An aspartate flanked by two leucines, in a short loop between helices, is the most distinctive residue of this site. The target is a response regulator transcription factor from Pseudomonadota, possibly a single domain of it, and the binder is an antibody Fv. All structures and binding outcomes here are a model's predictions, not measurements.

Target: MQGDTGPAETGAHEEAPSLLSPREKEVLALITKGFTTVEVARMLDLSHFTVRTFVRRIYSKLEVTSKAEAIYEARTLGLLNS

Starting design: VH: EVQLQQSGPVLVKPGASVKISCKASGYDFDLDSVHWVRQSNGKSLEWIGRIIPVFDLISYKHNFKDKASLTVDKSSSTAYMELHSLTSEDSAVYYCARGYFAYWGQGTTLTVSS VL: QAVVTQESALTTSPGETVTLTCRSSTGADFAGITINWVQEKPDHLFTGLIAGISNRFPGVPARFSGSLIGDKAALTITGAQTEDEAIYFCALDFDTILVFGGGTKLTVL

The predicted pose of the binder on its target:
Amino acid sequence: MQGDTGPAETGAHEEAPSLLSPREKEVLALITKGFTTVEVARMLDLSHFTVRTFVRRIYSKLEVTSKAEAIYEARTLGLLNS
Amino acid sequence: EVQLQQSGPVLVKPGASVKISCKASGYDFDLDSVHWVRQSNGKSLEWIGRIIPVFDLISYKHNFKDKASLTVDKSSSTAYMELHSLTSEDSAVYYCARGYFAYWGQGTTLTVSS
Amino acid sequence: QAVVTQESALTTSPGETVTLTCRSSTGADFAGITINWVQEKPDHLFTGLIAGISNRFPGVPARFSGSLIGDKAALTITGAQTEDEAIYFCALDFDTILVFGGGTKLTVL
């Protein structure tokens, strides 16, 4: 399947090695919709600390330093499909 | 008070589909996940999947991705799980649970009998 | 994939301290793994006890505590009560996939 990472899938589809893990993609999708890291934690059943750790990993993997850069880079790479 | 009220027991024949409802009250339904879990043989728990109502963000256990379809109706604070192509192996008690598994519905018994 | 292992049964007495454990087949790294503890009382009454490593939900008695012990998540009941006789499940979240342990039946005699 091409870079469509829309609805979360539990390992069913063949995917090219992804830059971001399934959880990282979920976190990115929610922060790009404008949710705070506290709200993301509540939605994903995670601690706030864990969400902040994922955000740092995402930014590192995308080689960006801001939310705006992260959104742009993720769309360019096809990581935000739904 | 937080409550998750599930639809009543269901008896169906193999091959049928069924839709189980889970009506939530006492919290902000949009911001919490809803999990679905089944208990077979009276003891084992299997996680089926989870939906986050605000964006219909769904995750399924691999073996359930073609068996279950999760949806929500935010206006009525109700989550739904539709189960497809039922076999006797799908007979179980099905539960919805709020995020972090803090609160659980009362369970819905599904019996698939020929 | 991952298997989550719990003791099948434990017996304790009122007033005693008992610890239930939860281990992942993939090892001890709980970084990025969410741990949940759930109690099932008779007639399929499920309630959450703890989320994360140690966060008790409101209304859960203080005798319940969560921790990490070596490569395991642990639920400790300090001063067990007869009403604590139940089945205790842990659930571990592996990168969006949750796996339940087999449950520990705790008998309080």

H: and L: mark the binder's heavy and light chains, each numbered sequentially, and unprefixed residues belong to the target. Each mutant is built on and compared with the template, the best design so far.

## Two conservative swaps

Q: What does H:R98K + L:T96S do to the starting design?

A: The mutant scores about level, so the template stays. These changes keep a positive charge in CDR-H3 and a hydroxyl in CDR-L3. Neither design can be placed reliably on the target, leaving no contacts to compare.

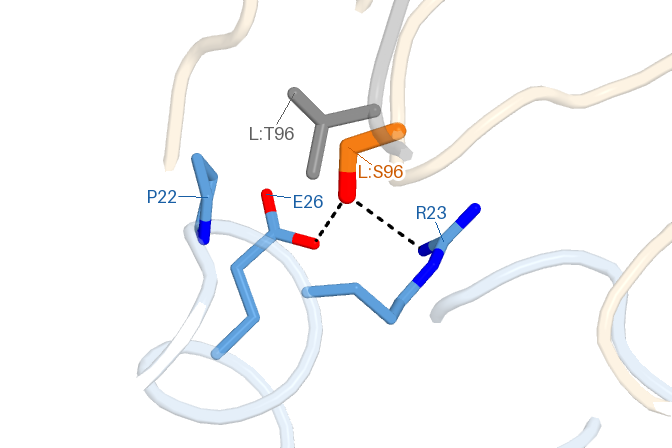
L:T96S near Pro22, Arg23 and Glu26, with the old side chain gray, the new one orange and target residues blue. Dashes in these pictures mark polar contacts in a single prediction; the text follows the consensus of the predictions, so the two can differ.

## A pair in CDR-L1

Q: How does L:G32I + L:T34E fare?

A: The modelled interface improves, and this becomes the template. A definite binding position now emerges. L:Ile32 rests against Phe54, while L:Glu34 lies along Leu46 and Ser47, hydrogen bonding to the Ser47 backbone and to Thr50. Hydrocarbon suits an aromatic ring and a carboxylate suits these donors, so either change may help.

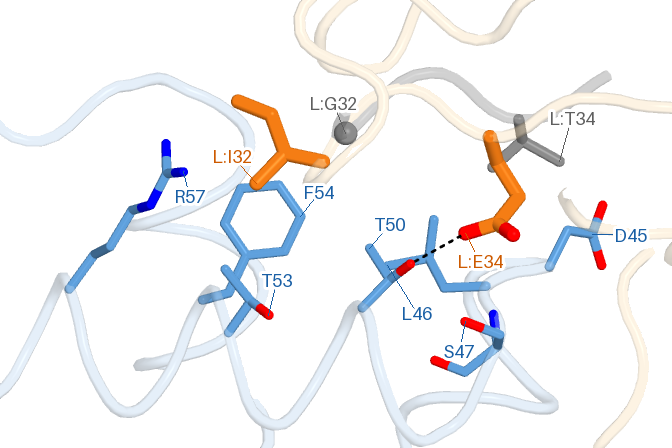
L:T34E and L:G32I with Leu46, Ser47, Thr50 and Phe54.

## Arginine and methionine

Q: What follows from H:S33R + L:E34M?

A: It is predicted to bind far worse, with no reliable placement. In the template, H:Ser33 of CDR-H1 hydrogen bonds to Asp45. Arginine could complement that acid but may be too large, and methionine cannot reproduce the hydrogen bonds of L:Glu34. Either could be responsible.

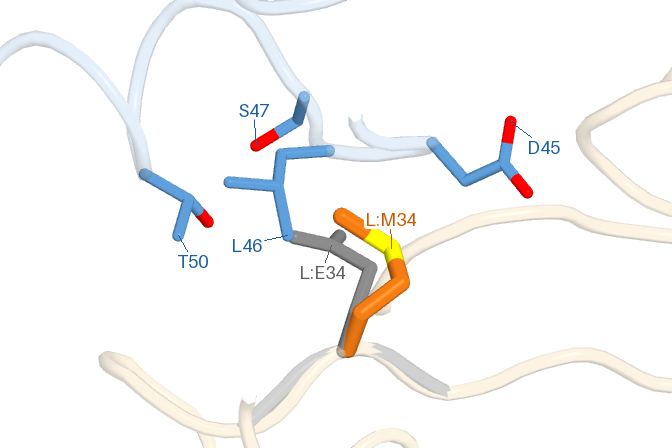
L:E34M laid onto the template's pose, beside Leu46, Ser47 and Thr50.

## Methionine and tyrosine

Q: And H:S33M + L:A31Y?

A: This mutant scores far below the template and has no dependable pose. Methionine replaces the hydroxyl facing Asp45, and tyrosine puts a ring where L:Ala31 grazes Thr50, Thr53 and Arg57. Both large substitutes at H:33 accompany a steep fall, suggesting crowding, although neither is tested alone.

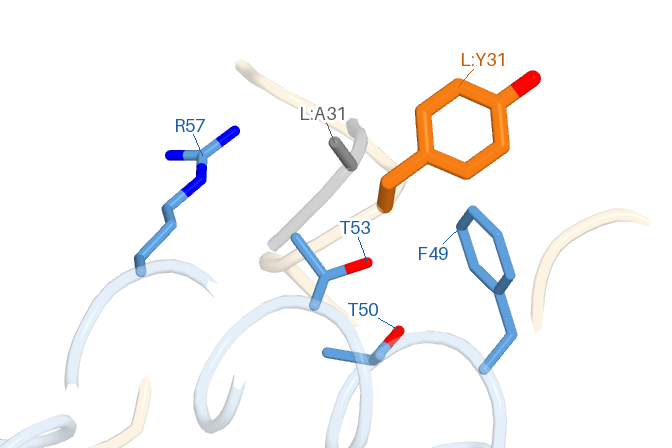
L:A31Y laid onto the template's pose, near Phe49, Thr50, Thr53 and Arg57.

## Two heavy-chain loops

Q: What happens with H:R50S + H:G99Y?

A: The modelled interface deteriorates sharply, and the binder's position becomes uncertain. H:Arg50 in CDR-H2 lies near the like-charged Arg23, and H:Gly99 in CDR-H3 skims Asp45. Any relief from removing the repulsion seems outweighed, perhaps because tyrosine does not fit or the arginine has another role.

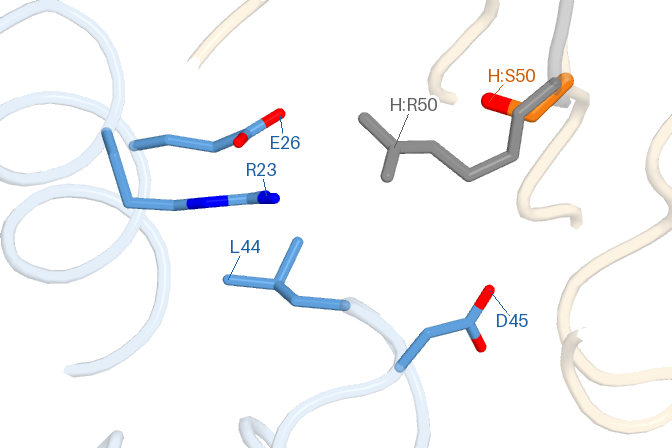
H:R50S laid onto the template's pose, with Arg23, Glu26, Leu44 and Asp45.

## Valine in CDR-H3

Q: What does H:G99V do alone?

A: Predicted binding is about the same, and the template stays. Valine skims Asp45 as glycine does. Elsewhere, H:Ser33 gains a hydrogen bond to the Met43 backbone and H:Phe55 meets Met43, without net benefit. Position H:99 apparently has room for a modest side chain.

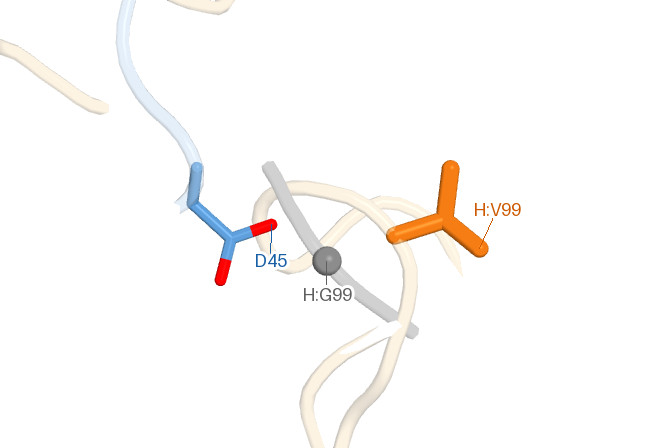
H:G99V beside Asp45.

## CDR-H2 with CDR-L3

Q: Where does H:F55L + L:D93N land?

A: It scores above the template and replaces it. H:Phe55 lies against Leu30, Lys33 and Phe35, whereas leucine settles on Phe35 and Met43, a good hydrophobic match. L:Asn93 trades aspartate's salt bridge with Arg23 for hydrogen bonds to Arg23 and the Leu44 backbone. An amide can donate to a backbone carbonyl, which a carboxylate cannot.

Nearby, H:Leu31 reaches Met43, the L:Asp95 backbone bonds to Arg23, and H:Arg50 no longer crowds that arginine. The credit cannot be divided between the changes.

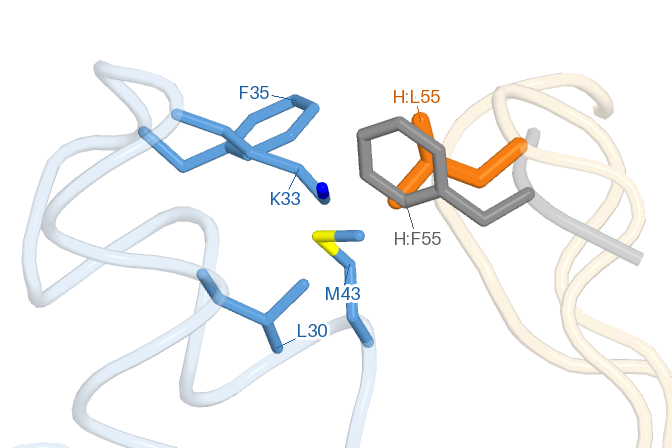
H:F55L among Leu30, Lys33, Phe35 and Met43.

## Alanine and threonine

Q: What comes of H:V54A + H:Y100T?

A: The modelled interaction gets weaker. H:Tyr100 in CDR-H3 lies across Arg42, Asp45 and Leu46, hydrogen bonds to the backbones of Ala41 and Leu46, and bonds to Asp45 through its own backbone. Threonine only brushes Asp45. Alanine forfeits just the slight contact of H:Val54 with Phe35 and Met43, so the missing tyrosine is the likelier cause.

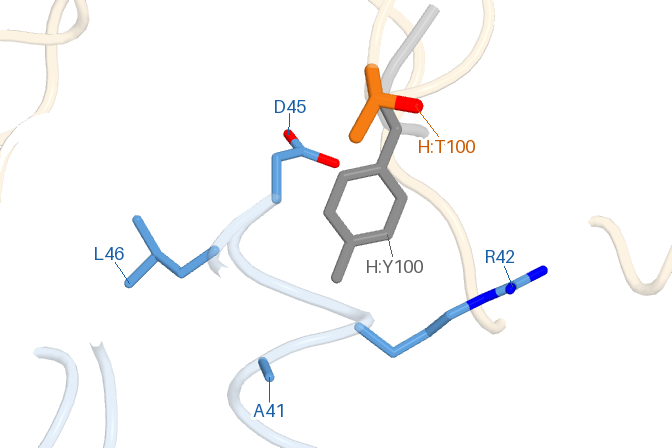
H:Y100T with Ala41, Arg42, Asp45 and Leu46.

## Isoleucine and lysine

Q: Does H:L55I + L:A31K shift anything?

A: The mutant scores about even and is not adopted. Isoleucine covers Phe35 and Met43 as leucine does. Lysine, like alanine, only grazes Thr50, Thr53 and Arg57, so L:31 seems able to accommodate a long, flexible side chain.

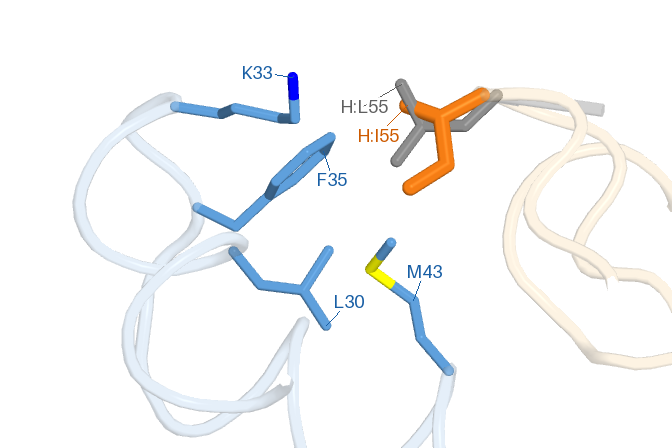
H:L55I with Leu30, Lys33, Phe35 and Met43.

## Glycine and threonine

Q: What is the result of H:L31G + H:Y100T?

A: The mutant is predicted to bind much worse. H:Leu31 in CDR-H1 leans on Arg42 and Met43, while glycine offers only a backbone hydrogen bond to Arg42. Threonine again gives up the tyrosine's network. H:Asp28 gains a salt bridge to Arg42, but H:Asp32 and H:Arg50 approach the like charges of Asp45 and Arg23.

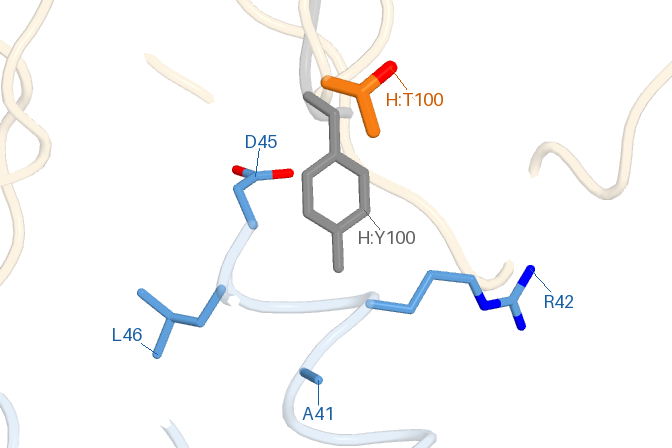
H:Y100T facing Ala41, Arg42, Asp45 and Leu46.

## Glycine by itself

Q: What about H:L31G alone?

A: It scores below the template, though less steeply than the pair. Leucine's cover of Arg42 and Met43 disappears, and H:Leu55 loses Met43 too. New polar links to Arg42, including a salt bridge from H:Asp28, do not compensate. The leucine therefore appears to matter, and the comparison suggests H:Y100T carries its own cost.

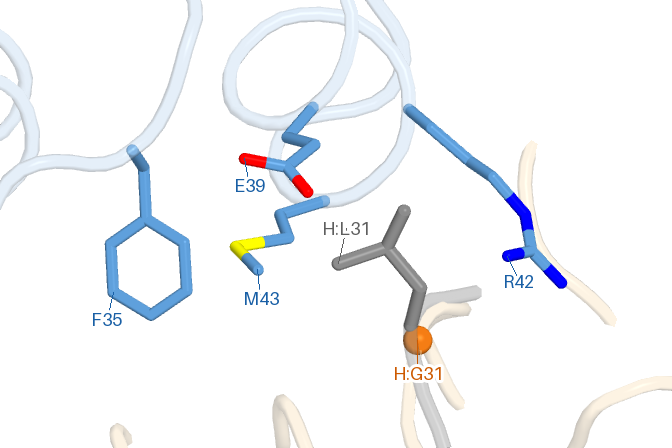
H:L31G near Phe35, Glu39, Arg42 and Met43.

## Two light-chain loops

Q: How does L:E34D + L:F94L compare?

A: The modelled interface holds steady, and the template is kept. The shorter acid still meets Leu46 and hydrogen bonds to Thr50 and the Ser47 backbone. L:Phe94 in CDR-L3 only brushes Arg23, so little seems lost when leucine makes no lasting contact.

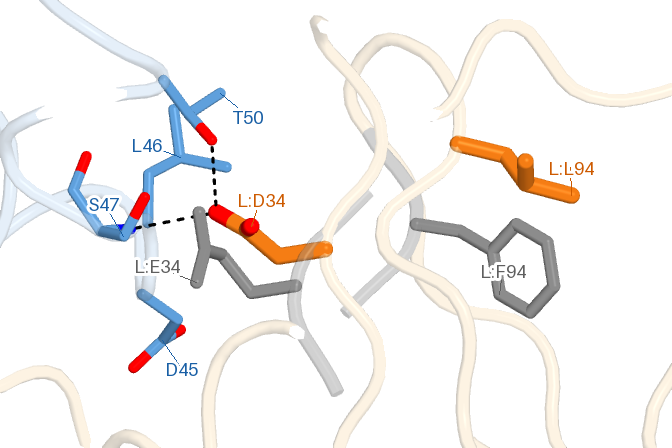
L:E34D and L:F94L, with Asp45, Leu46, Ser47 and Thr50.

## Tyrosine and threonine

Q: What does H:L31Y + H:I52T bring?

A: Predicted binding hardly moves, so neither change is kept. Tyrosine extends leucine's contact with Arg42 and Met43 to Phe35 and Glu39. Threonine in CDR-H2 retains isoleucine's contact with Met43 and adds a hydrogen bond to its backbone. These gains may be offset as H:Leu55 loses Met43 and L:Asn93 loses its bond to Leu44.

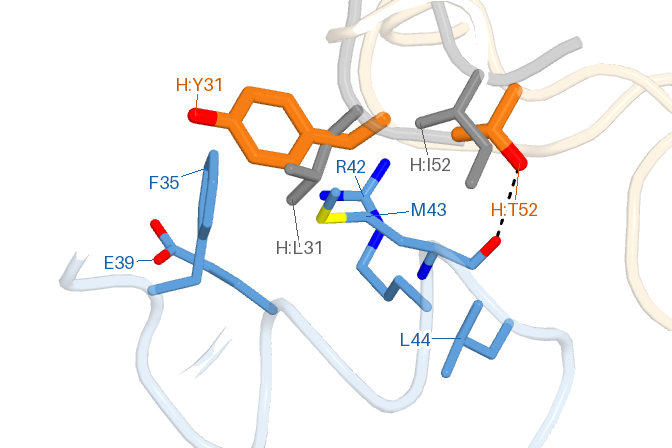
H:L31Y and H:I52T around Phe35, Glu39, Arg42 and Met43.

## An acid in CDR-H1

Q: What is the effect of H:D28T?

A: The modelled interaction gets stronger, making this the template. H:Asp28 has only marginal contact with Arg42, and threonine has no steady partner. H:Leu31 gains Phe35, while H:His35 loses its packing against Asp45. The contacts do not clearly explain the gain, which may reflect an indirect adjustment of the loop.

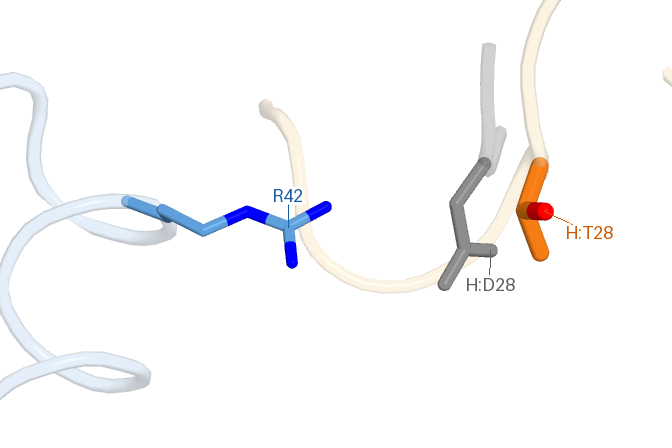
H:D28T near Arg42.

## Tyrosine and aspartate

Q: How does H:D32Y + L:A31D turn out?

A: The modelled interface deteriorates. H:Asp32 in CDR-H1 forms a salt bridge with Arg42, which tyrosine merely rests against, and neighbouring H:Leu31 loses Phe35, Glu39 and Arg42. L:Asp31 stays peripheral, forming no salt bridge with Arg57. The heavy-chain losses are the more plausible cause, though the changes are not separated.

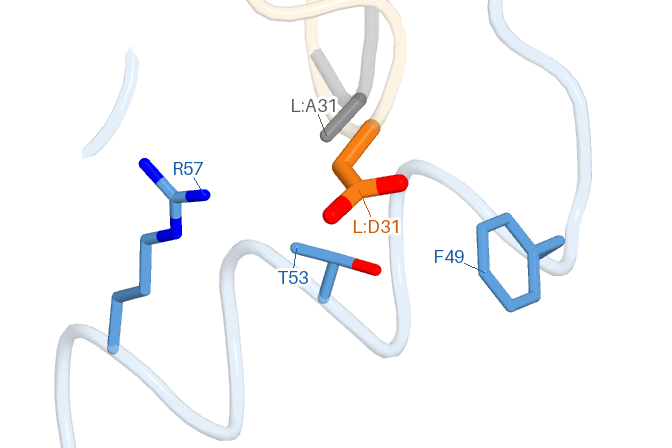
L:A31D near Phe49, Thr53 and Arg57.

## Two smaller side chains

Q: What happens with H:S33G + L:E34D?

A: It scores on a par with the template, which stays. Glycine gives up serine's hydrogen bond to Asp45, while aspartate again engages Leu46, Thr50 and the Ser47 backbone. That serine bond looks dispensable here, which fits size being the difficulty with arginine and methionine.

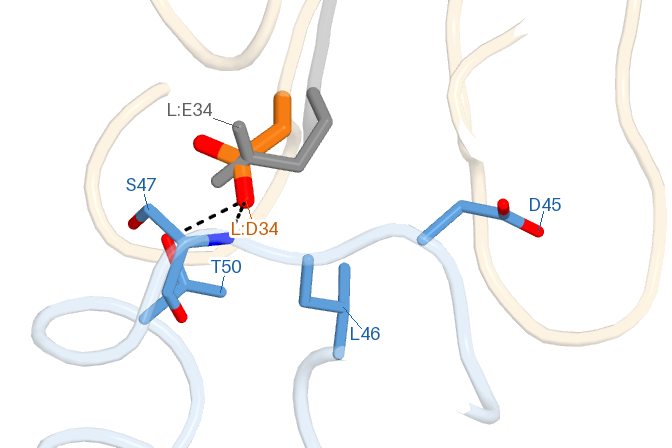
L:E34D beside Asp45, Leu46, Ser47 and Thr50.

## What the target wants

The best design carries H:D28T + H:F55L + L:G32I + L:T34E + L:D93N. It is predicted to bind far better than the start, with moderate confidence in its modelled interface.

Final design: VH: EVQLQQSGPVLVKPGASVKISCKASGYTFDLDSVHWVRQSNGKSLEWIGRIIPVLDLISYKHNFKDKASLTVDKSSSTAYMELHSLTSEDSAVYYCARGYFAYWGQGTTLTVSS VL: QAVVTQESALTTSPGETVTLTCRSSTGADFAIIEINWVQEKPDHLFTGLIAGISNRFPGVPARFSGSLIGDKAALTITGAQTEDEAIYFCALNFDTILVFGGGTKLTVL

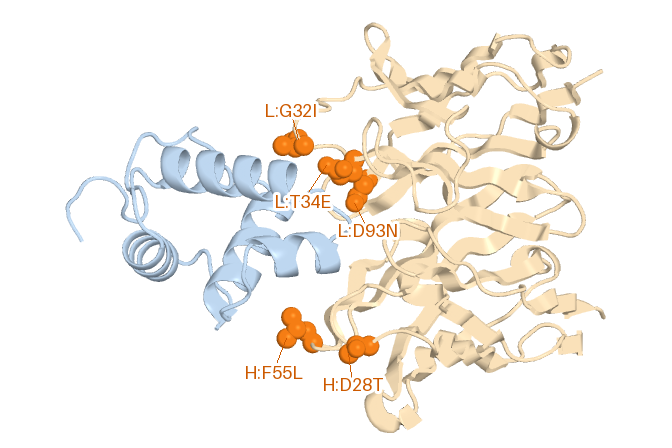
The whole final complex, with the target pale blue, the binder pale orange and side chains that differ from the start as orange spheres.

The predictions favor surrounding the Asp45 loop with hydrogen bonds: tyrosine at H:100 spanning Ala41 to Leu46, an amide at L:93 for Arg23 and the loop backbone, and either acid at L:34 for Ser47 and Thr50. H:Ser33 and H:His35 bond to Asp45 itself, though glycine is tolerated at H:33.

They also favor hydrophobic cover for Phe35 and Met43, from leucine or tyrosine at H:31 and leucine or isoleucine at H:55, with L:Ile32 against Phe54. Salt bridges complete the modelled interface: H:Asp32 with Arg42, H:Arg50 with Glu26 and L:Asp29 with Arg57. At H:28, threonine is preferred to aspartate.

The clearest things to avoid are stripping the side chain from H:31 and shrinking H:Tyr100. On the less certain evidence of paired changes, the predictions also discourage bulk at H:33, tyrosine at H:99 or L:31, and removing the charge at H:32, H:50 or L:34.